User: The target is a Fur family ferric uptake regulator from Spirochaetales.

Target sequence: MTKARKALLEVLRMSKEPVSASSLVQHPSIQFDQATVYRNLHYLEQMGMADSFILHCTEHGTERYYSYRSKENGVHHHWFHCQTCHRFIDLGDCQYEEQLSRWEEAYGFTVCDHTFFLTGVCKVCKDATASVN

Starting nanobody, numbered sequentially along the chain: QVQLVESGGGVVQPGRSLRLSCAASGFTFSDYSMGWYRQAPGKQRELVASIYPYDVIKNYADSVKGRFTISRDNSKNTMYLQMNSLKPEDTAVYYCATILYPGGDYEGEAHWGQGTQVTVSS

Co-folded model of the target and the binder:
């Protein structure tokens, strides 16, 4: 693996939460130009070492976010994004594999990829506004 | 048992600095994002800053950008808020908080500290 790929993969692994492309480019451990960063993120996705999704954020605009994907457990994660604190919450293992198989069987198509994430207000931020009464 | 304990609050004059600490226990601190919130008298609690599970990616409320710096030391299970150039409108009770993912010993619950008072007055 190249130095750029190792550095990006380590940042994704340490983050534990999805990281925007702009945050990766600006990350102090990432001392590569933007073109190099994007090229290697694409490579990591192709190799199944990272997942991505596009998030529309009123504060930060529309941007691609990347998360680490461990080969050992082979599981991709679905995420919730809080509109207020911008934290991501791991929804756990994909629980839709059986339903996806039922749709493949019913409609005769093959699912090659899917994207699932939620946006809203997390419990901490809800509690903050609720305390006003 | 999950615990968040804030410290470092006090009474200071405008323009001075304070550093808040949030000591965490009862969970794997390095796995979770954390946040600082504040509540002024008669107002809703508001987000001040948040930080990813490690000490690089951070978010700030517009009212504190450039003056406050959030940080964490995962080896000490502690989050910090460095508050510089304090103003009277920064007077509030400051809380640290997180939400833990469902699974293992966690139920997807929000956890709050007891809060620490910061008073900025001349």
């Amino acid at each position: 693996m190249t130095k750029a790929r190792k550095a990006l993969l380590e940042v994704l692994r340490m983050s534990k939460e999805p990281v925007s492309a702009s945050s990766l480019v600006q990350h102090p451990s990432i001392q590569f130009d933007q073109a190099t960063v994007y090229r290697n993120l694409h490579y990591l996705e192709q190799m199944g070492m990272a997942d991505s999704f596009i998030l529309h954020c009123t504060e930060h605009g529309t941007e691609r976010y990347y998360s680490y994907r461990s080969k050992e457990n082979g599981v991709h994660h679905h995420w919730f994004h809080c509109q207020t604190c911008h934290r991501f919450i791991d929804l756990g293992d994909c629980q839709y594999e059986e339903q996806l198989s039922r749709w493949e069987e019913a409609y005769g198509f093959t699912v090659c990829d899917h994207t699932f994430f939620l946006t809203g207000v997390c419990k901490v931020c809800k509690d903050a506004t609720a305390s006003v009464n | 048992q999950v615990q968040l304990v804030e410290s470092g609050g006090g009474v200071v004059q405008p323009g001075r600095s304070l550093r808040l600490s949030c000591a965490a226990s009862g969970f794997t601190f390095s796995d979770y994002s954390m946040g600082w919130y504040r509540q002024a008298p008669g107002k809703q609690r508001e987000l001040v800053a948040s930080i990813y599970p490690y000490d690089v990616i951070k978010n700030y409320a517009d009212s504190v950008k450039g003056r406050f710096t959030i940080s964490r030391d995962n080896s000490k299970n502690t989050m910090y808020l460095q508050m510089n150039s304090l103003k009277p409108e920064d007077t509030a009770v400051y809380y640290c908080a997180t939400i833990l993912y469902p699974g293992g010993d966690y139920e997807g619950e929000a956890h709050w500290g007891q809060g620490t008072q910061v008073t900025v007055s001349s």

Advisor: All structures and binding changes here are computed predictions, not measurements.

User: The first trial changes binder tyrosine 52 to arginine and isoleucine 99 to proline. Tyr52 touches target Ser15 and Glu17 and hydrogen-bonds to Pro18's backbone. Ile99 touches target Ile89, Lys123 and Val124, and its backbone hydrogen-bonds to Arg87. What happens to binding?

Advisor: It likely drops sharply. No reliable pose emerges. Proline lacks a backbone NH and might disrupt the Arg87 bond, but either edit could be responsible.

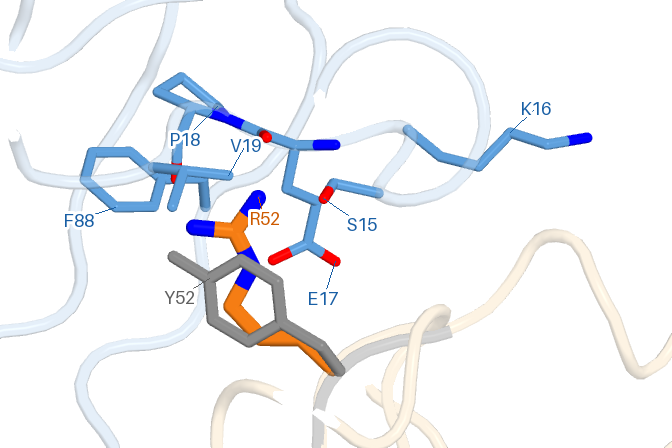
Tyrosine 52 (gray) to arginine (orange), overlaid on the parent pose, with target residues including Glu17 and Pro18 in blue. In every panel, a dashed line is a polar contact in that particular model; the discussion ignores those that don't recur across predictions.

User: Say we change binder serine 33 to lysine and tyrosine 54 to leucine. Ser33 hydrogen-bonds to target Glu17 and touches Arg87; Tyr54 touches target Met14 and hydrogen-bonds to Ser15 and His27. Gain, loss, or no real change?

Advisor: A large predicted loss. The binder's placement becomes uncertain. Lysine may crowd and repel Arg87, while leucine cannot make tyrosine's side-chain hydrogen bonds.

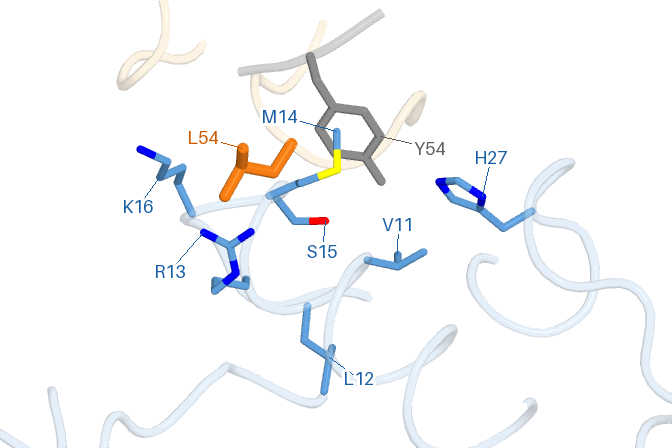
Tyrosine 54 to leucine, overlaid on the parent pose near target Met14, Ser15 and His27.

User: Any penalty from changing binder aspartate 31 to serine and alanine 97 to leucine? Asp31 forms a salt bridge with target Lys16, and Ala97 touches target Val124.

Advisor: Yes, a heavy predicted penalty. There are no dependable contacts to inspect, but the lost charge or leucine's bulk could explain it.

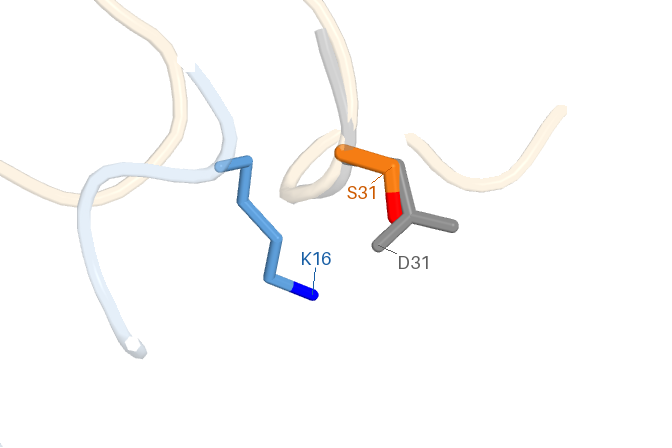
Aspartate 31 to serine, overlaid on the parent pose beside target Lys16.

User: Binder Ile57 rests against target Val19. True or false: changing isoleucine 57 to arginine weakens binding relative to the parent sequence.

Advisor: True, predicted binding is far weaker. No convincing pose results. A long, charged side chain probably suits this hydrophobic contact poorly.

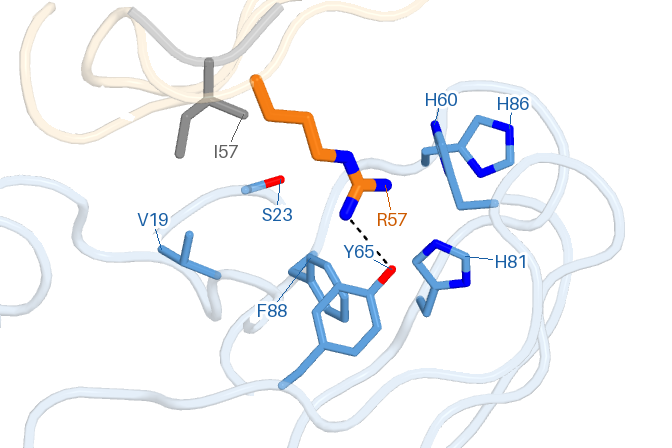
Isoleucine 57 to arginine, with target Val19, His86 and Phe88.

User: Binder Val56 lies against target His27 and Pro28. What happens with valine 56 to serine?

Advisor: Binding likely falls steeply. The pose is unresolved, but small, polar serine presumably cannot replace valine's packing against those rings.

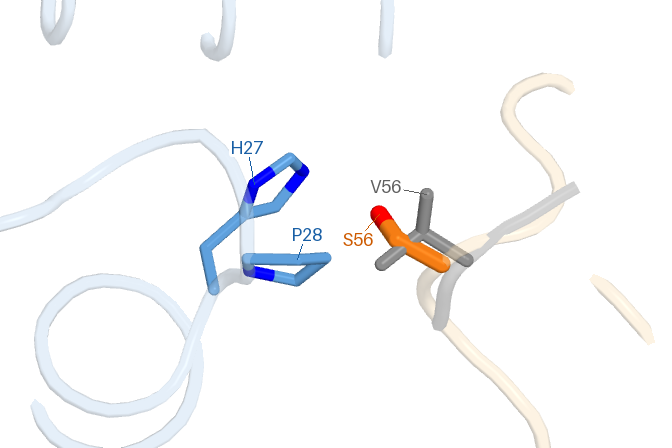
Valine 56 to serine, overlaid on the parent pose by target His27 and Pro28.

User: Suppose we change binder tyrosine 52 to phenylalanine and threonine 98 to aspartate. Tyr52 hydrogen-bonds to target Pro18's backbone, and Thr98 to target Arg87. Gain, loss, or no real change?

Advisor: A large computed loss, with no trustworthy pose. Phenylalanine lacks the hydroxyl for the Pro18 bond, though aspartate could also be at fault.

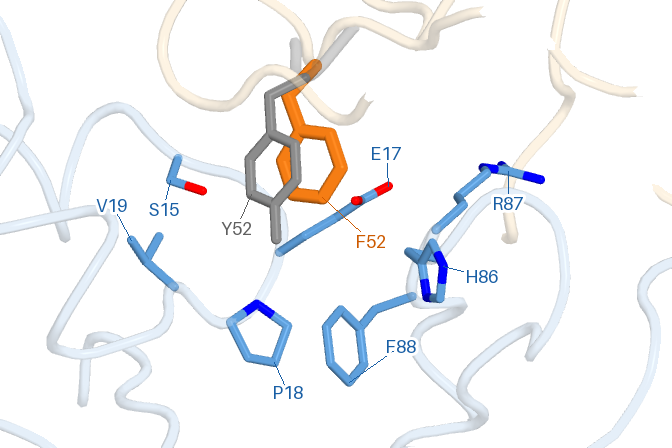
Tyrosine 52 to phenylalanine, with target Ser15, Glu17 and Pro18.

User: Any penalty from binder isoleucine 99 to tyrosine? This CDR3 residue meets target Ile89, Lys123 and Val124, and bonds through its backbone to Arg87.

Advisor: None; it's a predicted bonus, and this becomes the parent sequence. Tyr99 keeps those contacts except Val124. Elsewhere, binder Gln44 trades its contact with target Val132 for a hydrogen bond to Thr129's backbone, while binder Ala97 and Thr98 lose target Val124 and Arg87, respectively. The ring may fit better against Ile89 and Lys123, though the contacts alone don't explain the gain.

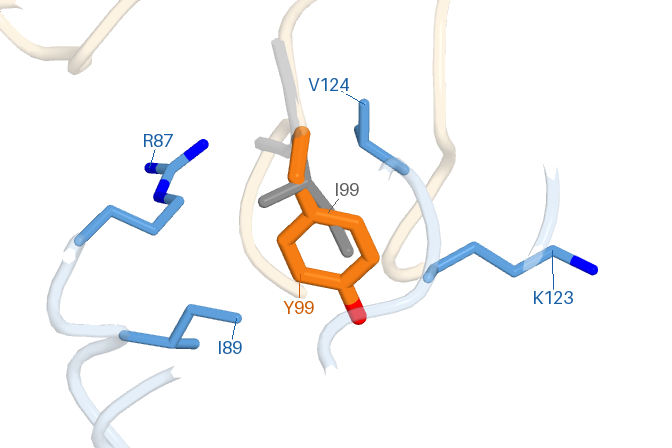
Isoleucine 99 to tyrosine, with target Arg87, Ile89, Lys123 and Val124.

User: Binder Tyr52 now touches target Glu17 and Pro18, keeping its hydrogen bond, and Val56 still meets target His27 and Pro28. True or false: tyrosine 52 to methionine with valine 56 to isoleucine binds less tightly.

Advisor: True, it is predicted to bind less tightly. Ile56 keeps valine's partners, but Met52 shifts to target His86 and Arg87. Binder Asp31 touches target Lys16 without its salt bridge, and binder Asn59 gains a hydrogen bond to target Cys85's backbone. Losing the Pro18 bond and the salt bridge may outweigh that addition.

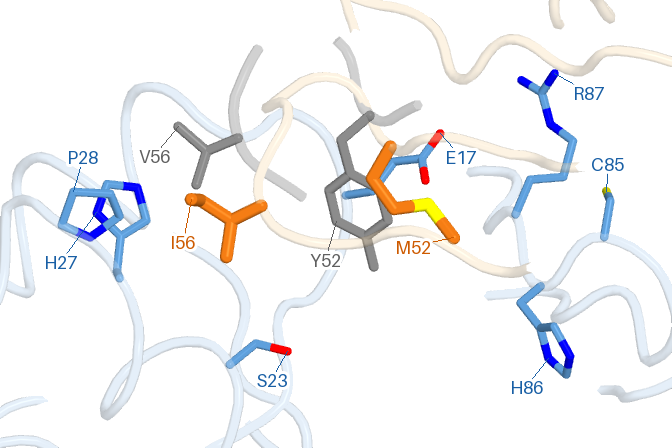
Tyrosine 52 to methionine and valine 56 to isoleucine, with target His27, Pro28, His86 and Arg87.

User: What happens with binder tyrosine 54 to aspartate and tyrosine 101 to asparagine? Tyr54 currently touches target Met14. Tyr101 lies against target Ile89 and Asp90 and hydrogen-bonds to Phe88's backbone.

Advisor: Binding likely goes up, and both edits enter the parent sequence. Asp54 hydrogen-bonds to target Ser15, while Asn101 only grazes Asp90. The new bond may help, but neither edit is tested alone.

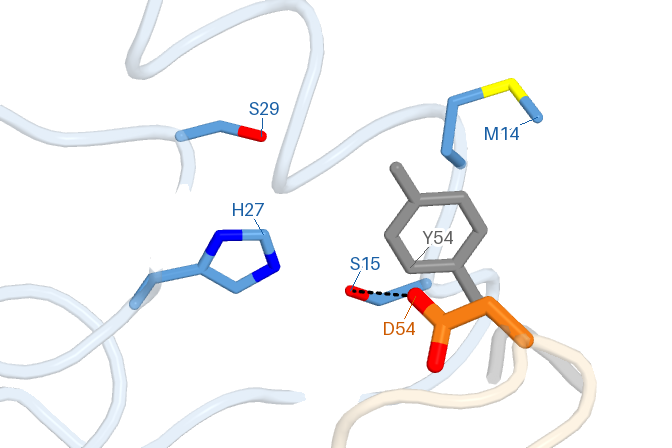
Tyrosine 54 to aspartate, with target Met14, Ser15 and His27.

User: Say we change binder aspartate 54 to serine and asparagine 59 to serine. Asp54 bonds to target Ser15, and Asn59 touches target His86. Gain, loss, or no real change?

Advisor: A predicted loss. Ser54 just brushes target Met14, and Ser59 scarcely reaches target His60 and His86. The serines may be too short to maintain the earlier contacts.

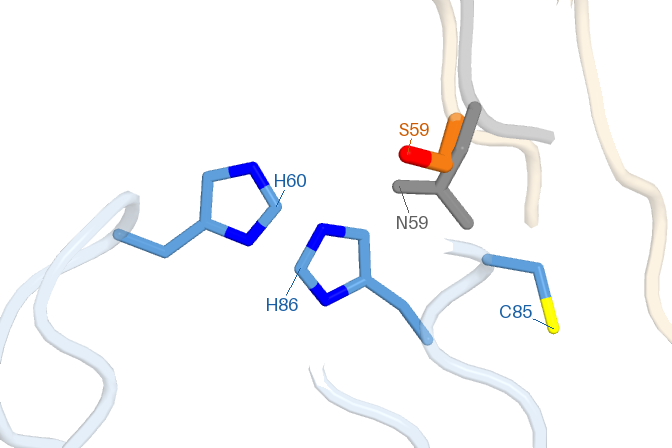
Asparagine 59 to serine, with target His60, Cys85 and His86.

User: Any penalty from binder tyrosine 99 to isoleucine and asparagine 101 to isoleucine? Tyr99 contacts target Arg87, Ile89 and Lys123, while Asn101 grazes target Asp90.

Advisor: Yes, a modelled penalty. Ile99 keeps the backbone bond and rests against those same residues, Ile101 skims target Ile89 and Asp90, and binder Ala97 regains target Val124. The contacts offer no clear cause, but the result fits the earlier preference for a ring at 99.

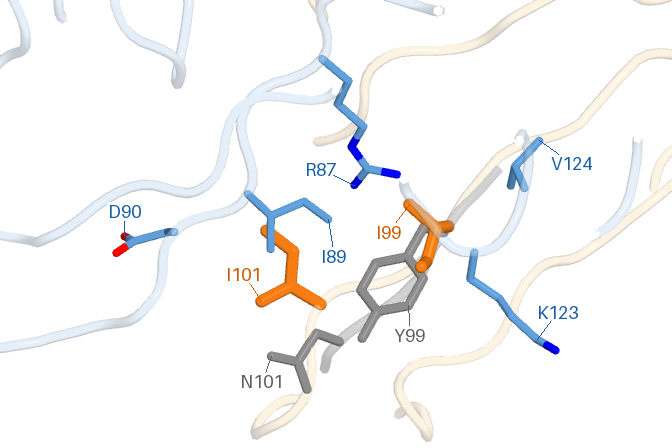
Tyrosine 99 to isoleucine and asparagine 101 to isoleucine, with target Ile89, Asp90 and Lys123.

User: Binder Tyr32 in CDR1 lightly touches target Arg87, and Tyr99 sits against target Ile89 and Lys123. True or false: tyrosine 32 to glutamate with tyrosine 99 to phenylalanine weakens binding.

Advisor: False; predicted binding is tighter, and both edits join the parent sequence. Glu32 forms a salt bridge with Arg87, and Phe99 retains tyrosine's contacts, so the hydroxyl seems dispensable. The charge pair plausibly helps, although the edits' contributions can't be separated.

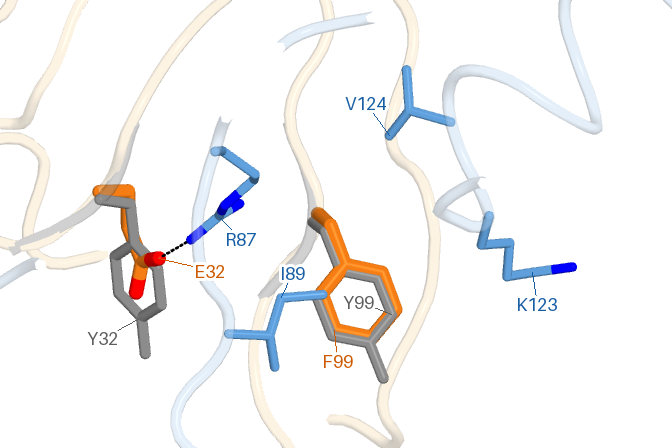
Tyrosine 32 to glutamate and tyrosine 99 to phenylalanine, with target Arg87, Ile89 and Lys123.

User: What happens with binder serine 33 to glutamate and proline 53 to aspartate? Ser33 bonds to target Glu17 and touches Arg87; Pro53 rests on target Lys16 and Glu17.

Advisor: Binding likely goes far down. The binder cannot be placed reliably, but both new acids could repel Glu17.

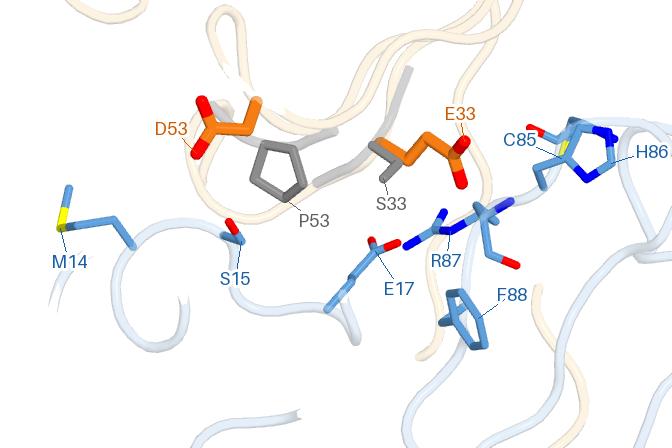
Serine 33 to glutamate and proline 53 to aspartate, overlaid on the parent pose near target Glu17 and Arg87.

User: Suppose we change binder glutamate 32 to serine and glutamate 109 to arginine. Glu32 pairs with target Arg87, and Glu109 grazes target Lys123. Gain, loss, or no real change?

Advisor: A large predicted loss, leaving the pose uncertain. Serine cannot form the salt bridge, and arginine may repel Lys123; either could matter.

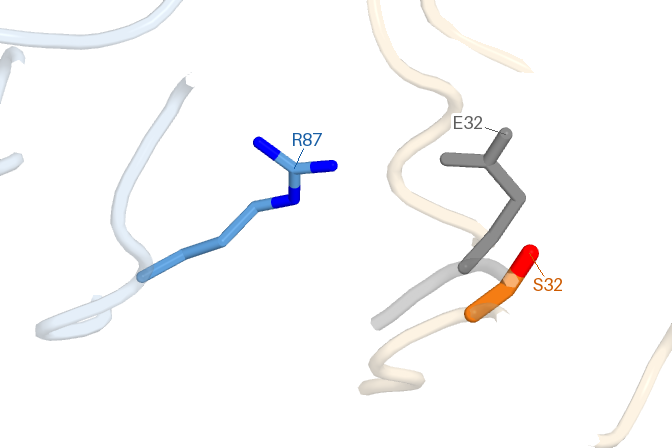
Glutamate 32 to serine, beside target Arg87.

User: Any penalty from binder proline 53 to histidine alone? Pro53, in CDR2, touches target Lys16 and Glu17.

Advisor: Yes, a severe predicted one. His53 touches target Ser15 and Lys16 and hydrogen-bonds to Glu17 and Met14's backbone. However, binder Ser30 and Arg45 lose backbone hydrogen bonds to target Lys16 and Ala128, respectively, and binder Tyr52 loses its packing against target Pro18. Proline may hold the loop in a shape worth more than the new bonds.

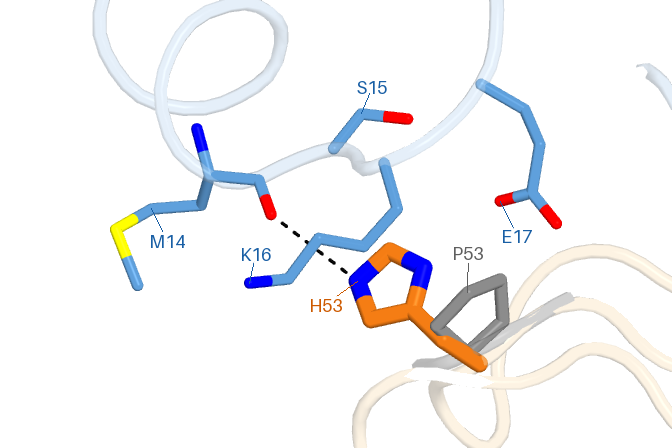
Proline 53 to histidine, with target Met14, Ser15, Lys16 and Glu17.

User: Which design is best overall?

Advisor: The best is the twelfth trial's: QVQLVESGGGVVQPGRSLRLSCAASGFTFSDESMGWYRQAPGKQRELVASIYPDDVIKNYADSVKGRFTISRDNSKNTMYLQMNSLKPEDTAVYYCATFLNPGGDYEGEAHWGQGTQVTVSS

Relative to the start, it carries tyrosine 32 to glutamate, tyrosine 54 to aspartate, isoleucine 99 to phenylalanine and tyrosine 101 to asparagine. Its predicted binding is far better, with moderate confidence in the interface.

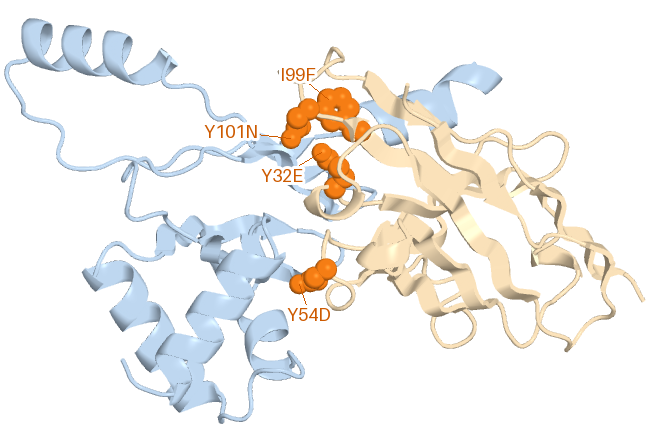
The final complex, with the target pale blue, the binder pale orange and side chains that differ from the start as orange spheres.

User: What does this target want from a binder?

Advisor: The predictions favor acids at binder positions 31 and 32, facing target Lys16 and Arg87, and a small serine at 33 beside target Glu17. In CDR2, they favor Tyr52 bonding to target Pro18, a rigid Pro53, Asp54 bonding to target Ser15, and hydrophobic Val56 and Ile57 against target His27, Pro28 and Val19. Binder position 99 does best with an aromatic ring against target Ile89 and Lys123 and its backbone bonded to Arg87. Framework Tyr37 and Trp112 cover the target helix around Val124 and Ala128, though no trial tests them.

The clearest things to avoid, each predicted from a single edit, are histidine at binder position 53, serine at 56 and arginine at 57. Paired edits also argue, less directly, against replacing Tyr52, putting long charged residues at 33, removing the acids or placing proline at 99.